The binder covered a largely hydrophobic surface on a bacterial PIN domain-containing protein, formed by helices, short strands and neighboring loops. Charged side chains lay among the nonpolar ones, and exposed backbone offered hydrogen-bonding partners.

Target sequence: MIVTTDEVLTEFLAFCASDPRLRLEAVLAVQDILDSSGVRVVPQTHSSFLSGLELYRARPDKGYSLTDCISMHLMRTEGLTDVLTNDYHFRQEGFRPLFKS

Starting sequence of the 69-residue minibinder: GVSYKEIAKETERLFPVADDPILAVEIAKKAFDIVTEEADDPEAKEMKKEVGEELDKKLEELKKEKANQ

Here is the predicted structure of the unmutated complex.
């Protein structure tokens, strides 16, 4: 089982939004993720937003996005330690990236 | 425009929470393949091939590590 969030999917679509080669294909990729039995997509809630905002406020010297903070809070609540991304932000909070930099 | 290296990095970010690293890479590779399906020119095709090979290599490394457990 792997976990992602509405916020992560939103950022992915935003990244692809202005490139006509990517825009429609990104929708297909997101739909495939939504239909995948091995993927849990955690819905956006106001509660998760506020939890992420608290971490965002608590780390004024870091460059974490709100989306990162929401993901980090989710991981801690669920007891998950492994993250696919090579983003050093997650290593700074004690998570283990699966790809090397 | 957006390079295929940047697209690959963004597909890796799709799963910031991964309890199954092999499944996570498999789905990220599928997402990358879907997003890059329209790559038609030779330079874009070569970049897609290089990135795909990097993802395949990582997948094989993870499978080998699991087999040694």
């Amino acid at each position: 089982m792997i976990v992602t969030t509405d916020e992560v999917l939103t950022e992915f679509l935003a990244f692809c939004a202005s490139d006509p080669r990517l825009r429609l294909e990104a929708v297909l990729a997101v739909q495939d993720i939504l239909d995948s039995s091995g993927v849990r997509v955690v819905p956006q809630t106001h509660s998760s937003f506020l939890s992420g905002l608290e971490l965002y406020r608590a780390r004024p010297d870091k460059g974490y996005s709100l989306t990162d903070c929401i993901s980090m809070h989710l991981m801690r609540t669920e007891g998950l330690t492994d993250v696919l991304t090579n983003d050093y932000h997650f290593r700074q909070e004690g998570f283990r990236p699966l790809f090397k930099s | 425009g957006v390079s295929y290296k940047e697209i690959a990095k963004e597909t890796e970010r799709l799963f910031p929470v991964a309890d199954d690293p092999i499944l996570a890479v498999e789905i990220a590779k599928k997402a990358f393949d879907i997003v890059t399906e329209e790559a038609d020119d030779p330079e874009a095709k070569e970049m897609k091939k290089e990135v795909g090979e990097e993802l395949d290599k990582k997948l094989e490394e993870l499978k080998k590590e699991k087999a040694n457990q």

Every structure described here, and every gain, loss or neutral effect, was computed rather than measured. Each variant was made from the best design so far and compared with it, and all substitutions were in the binder.

## Variant 1: position 15

Phenylalanine 15 was changed to methionine, and this form was predicted to perform worse against the target than the starting design. The original loop residue had rested against the target's Ile2, Thr4, Ile33, Val39 and Leu84, with a backbone hydrogen bond to Leu84. The variant could not be placed reliably. A flexible chain may have filled this hydrophobic site less well than a rigid ring, and phenylalanine stayed.

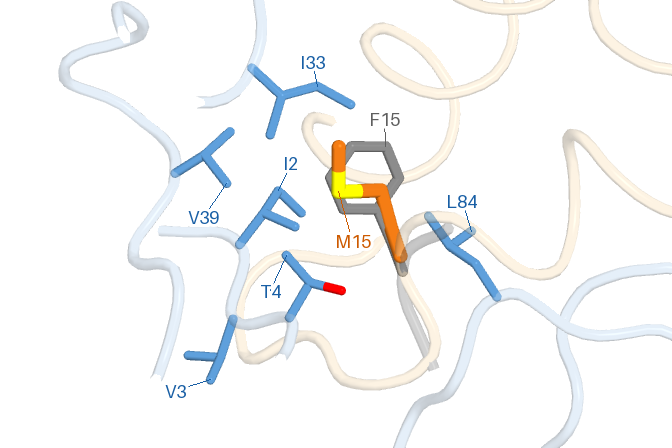
Phenylalanine 15 to methionine near the target's Ile2, Ile33, Val39 and Leu84, with the old side chain gray, the new one orange and target residues blue. In every panel, a dashed line is a polar contact in that particular model; a bond that most other predictions lack is treated as absent in the text.

## Variant 2: positions 11, 24 and 35

Threonine 11 to tyrosine, alanine 24 to leucine and valine 35 to tyrosine together raised a flag for a possible large loss of predicted affinity. The binder's Thr11 had touched the target's Phe12, Ala24 its Ile2 and Leu84, and Val35 its Phe12 and Leu22. No dependable binding arrangement emerged. All three helical positions had grown, which suggested crowding, but none could be blamed individually. The set was discarded.

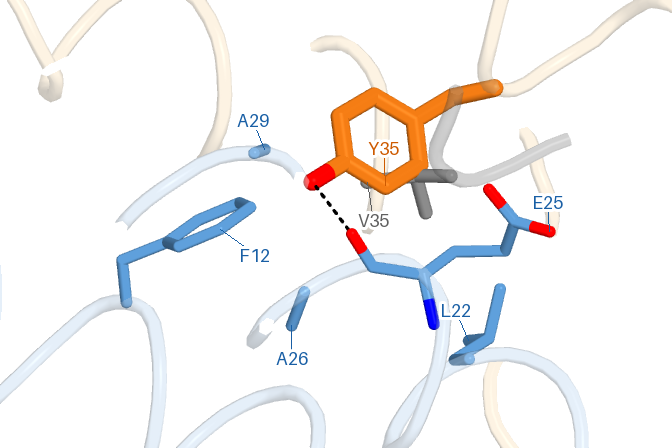
Valine 35 to tyrosine, with the target's Phe12, Leu22, Glu25, Ala26 and Ala29.

## Variant 3: position 6

Our model suggested that glutamate 6 to glutamine left recognition of the target about the same. In the first helix, glutamate had only grazed the target's Phe15, whereas the neutral amide lay against it. Elsewhere, the binder's Arg13 gained a salt bridge to the target's Asp68, while binder Val2 lost a hydrogen bond to target Arg21. These shifts may have canceled out, and the starting design remained the best so far.

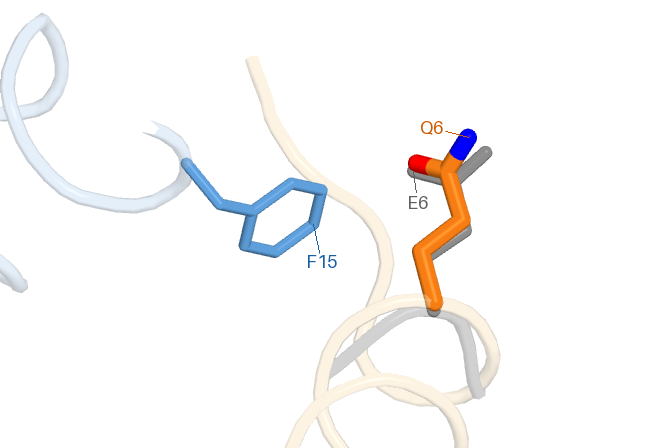
Glutamate 6 to glutamine beside the target's Phe15.

## Variant 4: position 38

With glutamate 38 changed to alanine, the binder was predicted to perform on a par with the best design so far. This loop glutamate had touched the target's Glu25, bringing two negative charges together. Alanine removed both the repulsion and the contact, and merely brushed the target's Arg21. The charge pairing apparently cost little, and the substitution was not kept.

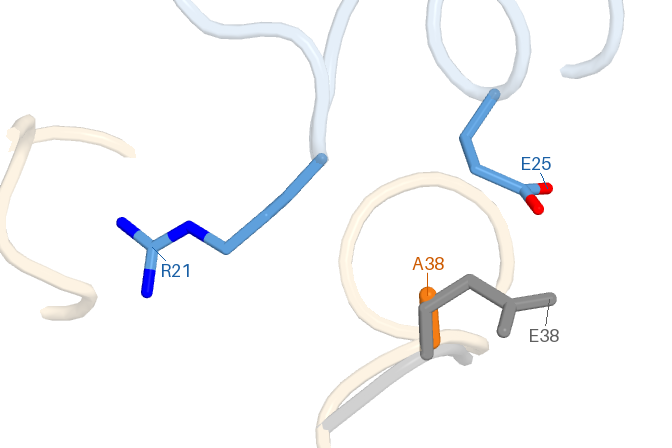
Glutamate 38 to alanine near the target's Arg21 and Glu25.

## Variant 5: position 20

Aspartate 20 to tyrosine was flagged for a possible steep fall in computed affinity. Aspartate had made only glancing contact with the target's Met1 and Ile2, and the variant's position on the target was uncertain, so the contacts did not explain the result. Aspartate just before a helix often caps it, and losing that support was one possible cause. Aspartate was retained.

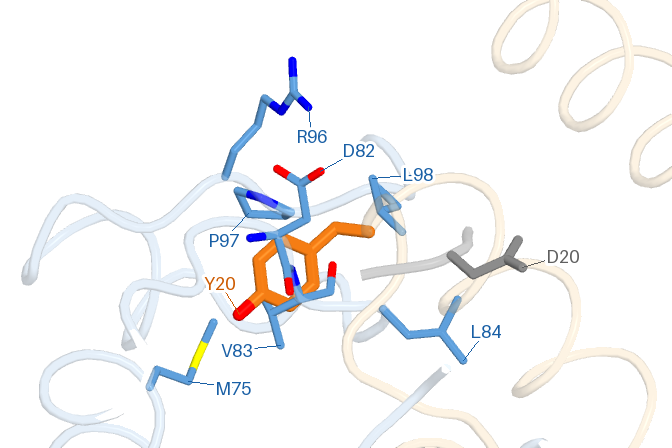
Aspartate 20 to tyrosine, laid onto the earlier design's pose, with target residues including Asp82, Leu84, Arg96 and Leu98.

## Variant 6: positions 16 and 18

Proline 16 to methionine and alanine 18 to glycine, our model suggested, greatly enhanced recognition of the target. Proline had contacted the target's Val8, Ser71 and Phe90. Methionine lay against Val3, Thr4, Ser71, Leu74 and Met75, and formed a backbone hydrogen bond with Val3. Position 18 switched its backbone partner from the target's Asp82 to Met1, while the binder's Val17 switched from Val3 to Asp82.

The loop had thus realigned along the target. Methionine supplied a backbone NH that proline lacks, and glycine may have allowed the turn that followed, although their contributions were not separated. Both were carried forward.

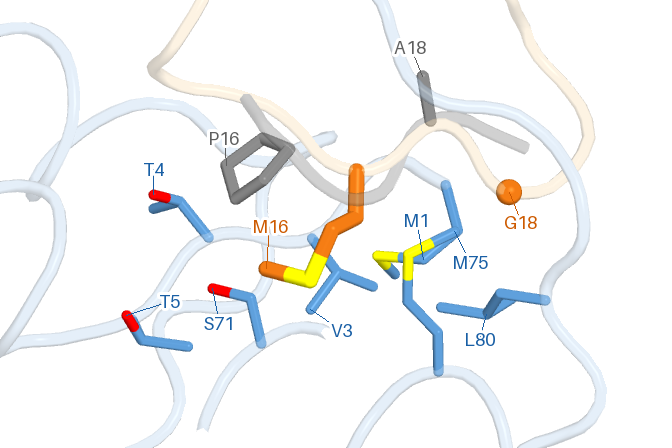
Proline 16 to methionine and alanine 18 to glycine, with target residues including Met1, Val3, Ser71 and Met75.

## Variant 7: position 11

The form with threonine 11 changed to isoleucine was predicted to perform better against the target. Both residues contacted the target's Phe12, but isoleucine replaced a hydroxyl with extra hydrocarbon, probably a better match for the ring. The binder's Leu14 also gained contact with the target's Val8 and Leu9, although binder Phe15 drew away from Thr4 and Val39. This became the best design so far.

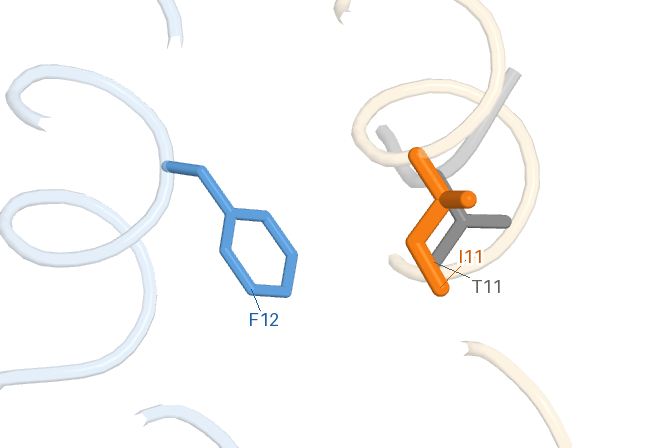
Threonine 11 to isoleucine against the target's Phe12.

## Variant 8: positions 17 and 25

Valine 17 to lysine with valine 25 to leucine drew a flag for a possible large drop in predicted affinity. Lysine kept the backbone bond to the target's Asp82 and added a salt bridge to it, but lost valine's contact with Val83. Leucine, in the second helix, touched the target's Phe99 as valine had. The new charge pair was evidently no guarantee of improvement, perhaps because lysine was costly to shield from water. Neither substitution was isolated, and the pair was dropped.

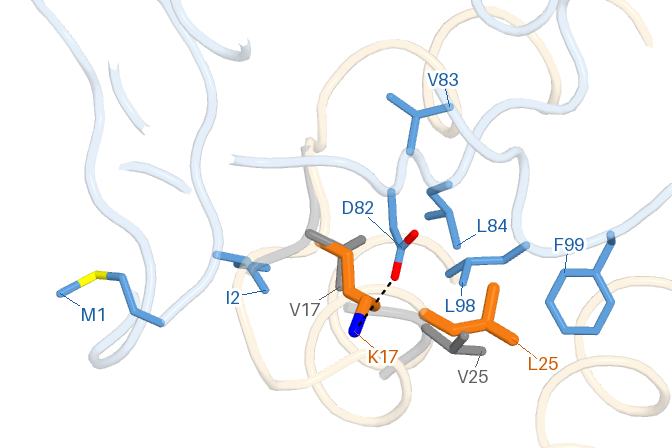
Valine 17 to lysine and valine 25 to leucine, with target residues including Asp82, Val83, Leu98 and Phe99.

## Variant 9: position 24

According to our model, alanine 24 to serine had little effect on recognition. Serine touched the target's Ile2 just as alanine had, and its hydroxyl found no hydrogen-bonding partner on the target. The site seemed to tolerate a small polar group without rewarding it, so alanine stayed.

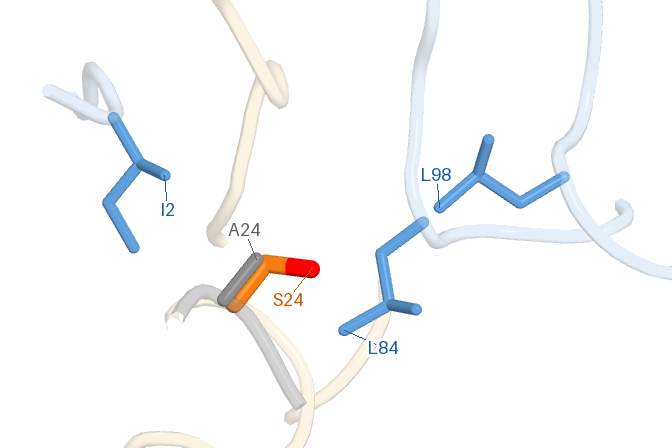
Alanine 24 to serine near the target's Ile2, Leu84 and Leu98.

## Variant 10: positions 17 and 31

Combining valine 17 to leucine with alanine 31 to leucine gave a form predicted to perform far worse than the best design so far. Leu17 kept valine's contacts and added the target's Leu84, while Leu31 pressed against the target's Ala29 and Ile33, which alanine had scarcely reached. Meanwhile, the binder's Leu14, Leu23 and Val35 lost contact with the target's Leu9, Ile2 and Phe12, respectively. Added bulk at either site may have unsettled the surrounding fit, and neither substitution was kept.

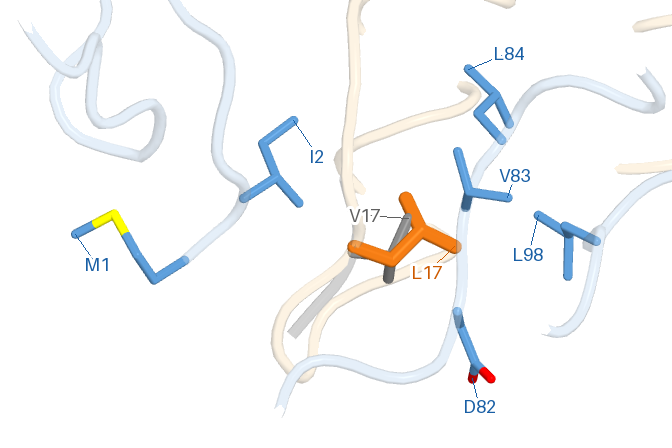
Valine 17 to leucine, with target residues including Asp82, Val83, Leu84 and Leu98.

## Variant 11: positions 2, 12 and 19

Valine 2 to phenylalanine, glutamate 12 to alanine and aspartate 19 to glutamate were jointly flagged for a possible loss of modelled affinity. Near the binder's N terminus, the new ring kept contact with the target's Leu22 and reached Asp19, but gave up valine's contact with Phe15 and backbone bond to Arg21. Ala12 still touched the target's Leu84 but no longer Phe99, and Glu19 preserved a hydrogen bond to the backbone of the target's Met1. The lost contacts could have mattered, but the cause was unresolved and the set was left behind.

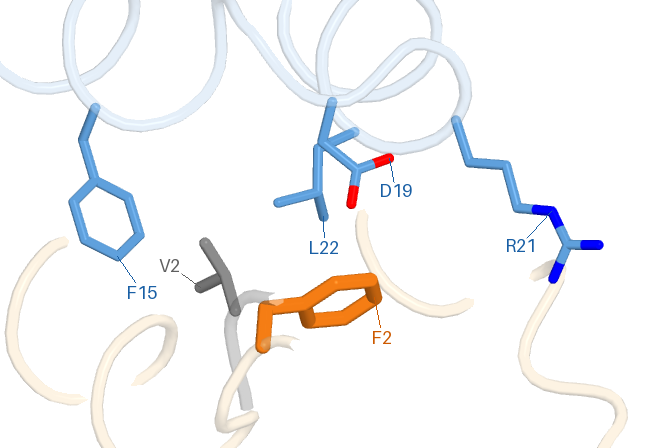
Valine 2 to phenylalanine among the target's Phe15, Asp19, Arg21 and Leu22.

## Variant 12: position 34

Our model indicated that isoleucine 34 to alanine hindered recognition of the target. From the second helix, isoleucine had covered the target's Leu28, Ala29 and Asp32, whereas alanine came only within grazing distance of Glu25 and Ala29. The binder's Lys30 also lost close packing with the target's Asp32. A methyl group was probably too small to cover this patch, and isoleucine was retained.

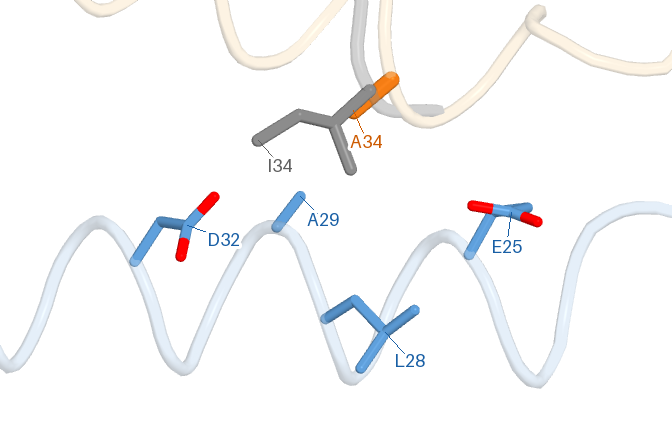
Isoleucine 34 to alanine opposite the target's Glu25, Leu28, Ala29 and Asp32.

## Variant 13: positions 2 and 34

The form carrying valine 2 to histidine and isoleucine 34 to tyrosine was expected to perform worse against the target. Histidine touched the target's Phe15 and hydrogen-bonded to its backbone, but lost valine's interactions with Leu22 and Arg21. Tyrosine reached the same target residues as isoleucine: Leu28, Ala29 and Asp32. Either ring may have fitted less well than the branched side chain it replaced, and neither was adopted.

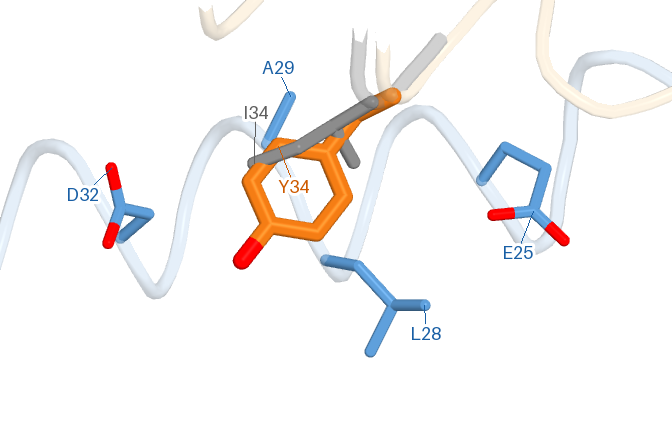
Isoleucine 34 to tyrosine, with the target's Glu25, Leu28, Ala29 and Asp32.

## Variant 14: positions 23, 25 and 30

Leucine 23 to alanine, valine 25 to leucine and lysine 30 to arginine, all in the second helix, were flagged for a possible gain in predicted affinity. Ala23 largely withdrew from the target's Ile2, and Leu25 maintained contact with Phe99. Arg30 kept lysine's salt bridge to the target's Asp32 and added a hydrogen bond to Ser36, as its broad guanidinium group allows. Elsewhere, the binder's Asp41 paired with the target's Arg21, while backbone bonds to the target's Leu84 and Thr85 disappeared.

All three were carried forward, with the credit undivided. Leu25 had also appeared in variant 8, so suspicion for that loss now leaned toward the binder's Lys17.

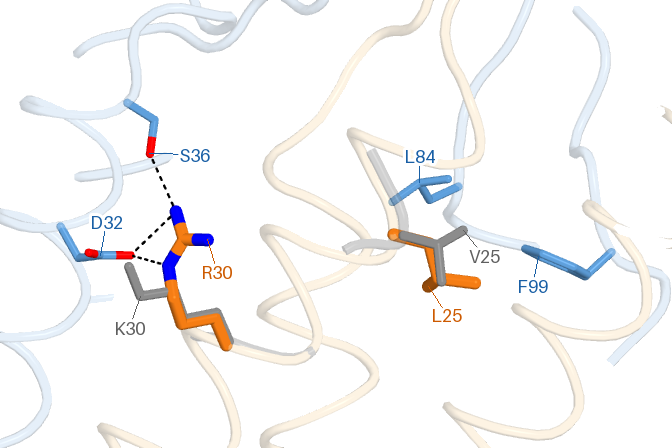
Lysine 30 to arginine and valine 25 to leucine, with the target's Asp32, Ser36, Leu84 and Phe99.

## Variant 15: position 62

Modelling suggested that leucine 62 to tyrosine severely hindered recognition. Both side chains touched the target's Phe99 from the third helix, and the loss of the salt bridge between binder Asp41 and target Arg21 hardly explained so large an effect. The bulkier ring may have disturbed the packing of the binder's own helices. Leucine stayed.

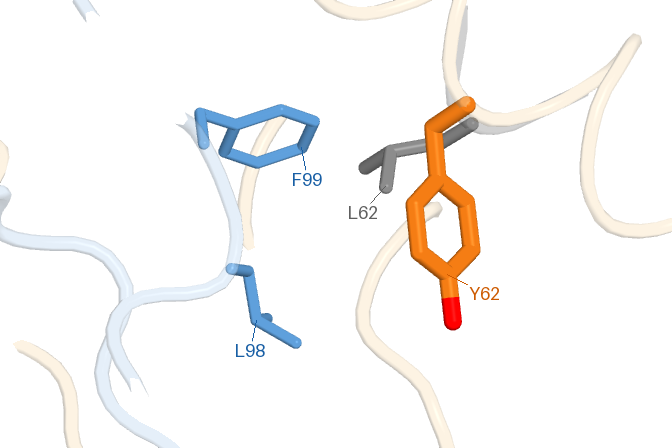
Leucine 62 to tyrosine near the target's Leu98 and Phe99.

## Variant 16: position 24

With alanine 24 changed to glycine, the design was predicted to perform worse against the target. Alanine's methyl group had met the target's Ile2 and Leu84, which glycine hardly reached. Glycine also tends to destabilize helices. Since serine had been tolerated earlier, the position appeared to need at least a small side chain, and alanine was kept.

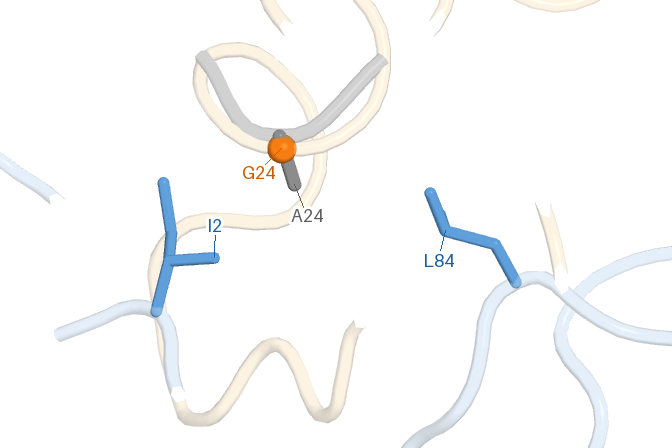
Alanine 24 to glycine beside the target's Ile2 and Leu84.

## Variant 17: position 38

Glutamate 38 to threonine was flagged as probably making no difference to computed affinity. Threonine still touched the target's Glu25, now without charge repulsion, and formed hydrogen bonds with its Arg21. As with alanine, removing the charge brought no clear benefit, perhaps because water could screen this loop position. The substitution was not carried forward.

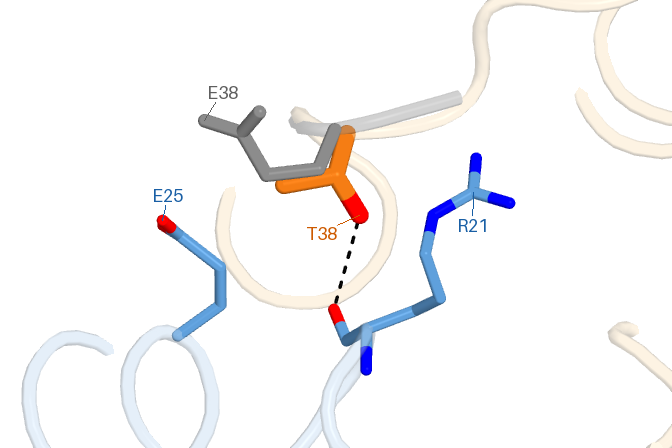
Glutamate 38 to threonine near the target's Arg21 and Glu25.

## The resulting design

The overall best was variant 14, which carried Ile11, Met16, Gly18, Ala23, Leu25 and Arg30. It had a confidently modelled interface and was predicted to bind far better than the starting design.

Final sequence: GVSYKEIAKEIERLFMVGDDPIAALEIAKRAFDIVTEEADDPEAKEMKKEVGEELDKKLEELKKEKANQ

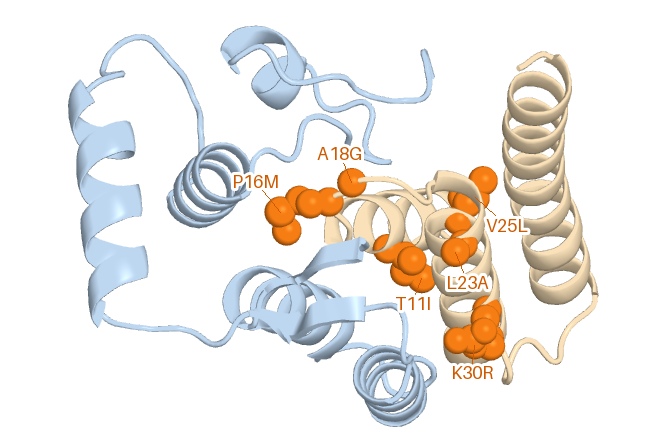
The whole final complex, with the target pale blue, the binder pale orange and side chains that differ from the start as orange spheres.

The predictions favored an interface centered on the binder's loop at positions 15 to 18. They preferred aromatic Phe15 against the target's Ile2, Ile33 and Leu84, and Met16 reaching toward Ser71 and Met75. Together with compact Val17 and flexible Gly18, Met16 gave backbone pairing to the target's Val3, Asp82 and Met1.

Around that loop, they favored branched hydrophobic side chains on the binder: Ile11 on the target's Phe12, Val2 on Phe15 and Leu22, Ile34 on Leu28 and Ala29, and Leu62 on Phe99. Position 24 suited a small residue such as alanine, and Arg30 facing the target's Asp32 and Ser36 belonged to a favorable combination. The substitutions tried at positions 6 and 38 made little difference.

The predictions argued against methionine at 15, glycine at 24, alanine at 34 and tyrosine at 20 or 62. Rings at 2 and larger residues at 17 were also disfavored, though only ever tested alongside other substitutions.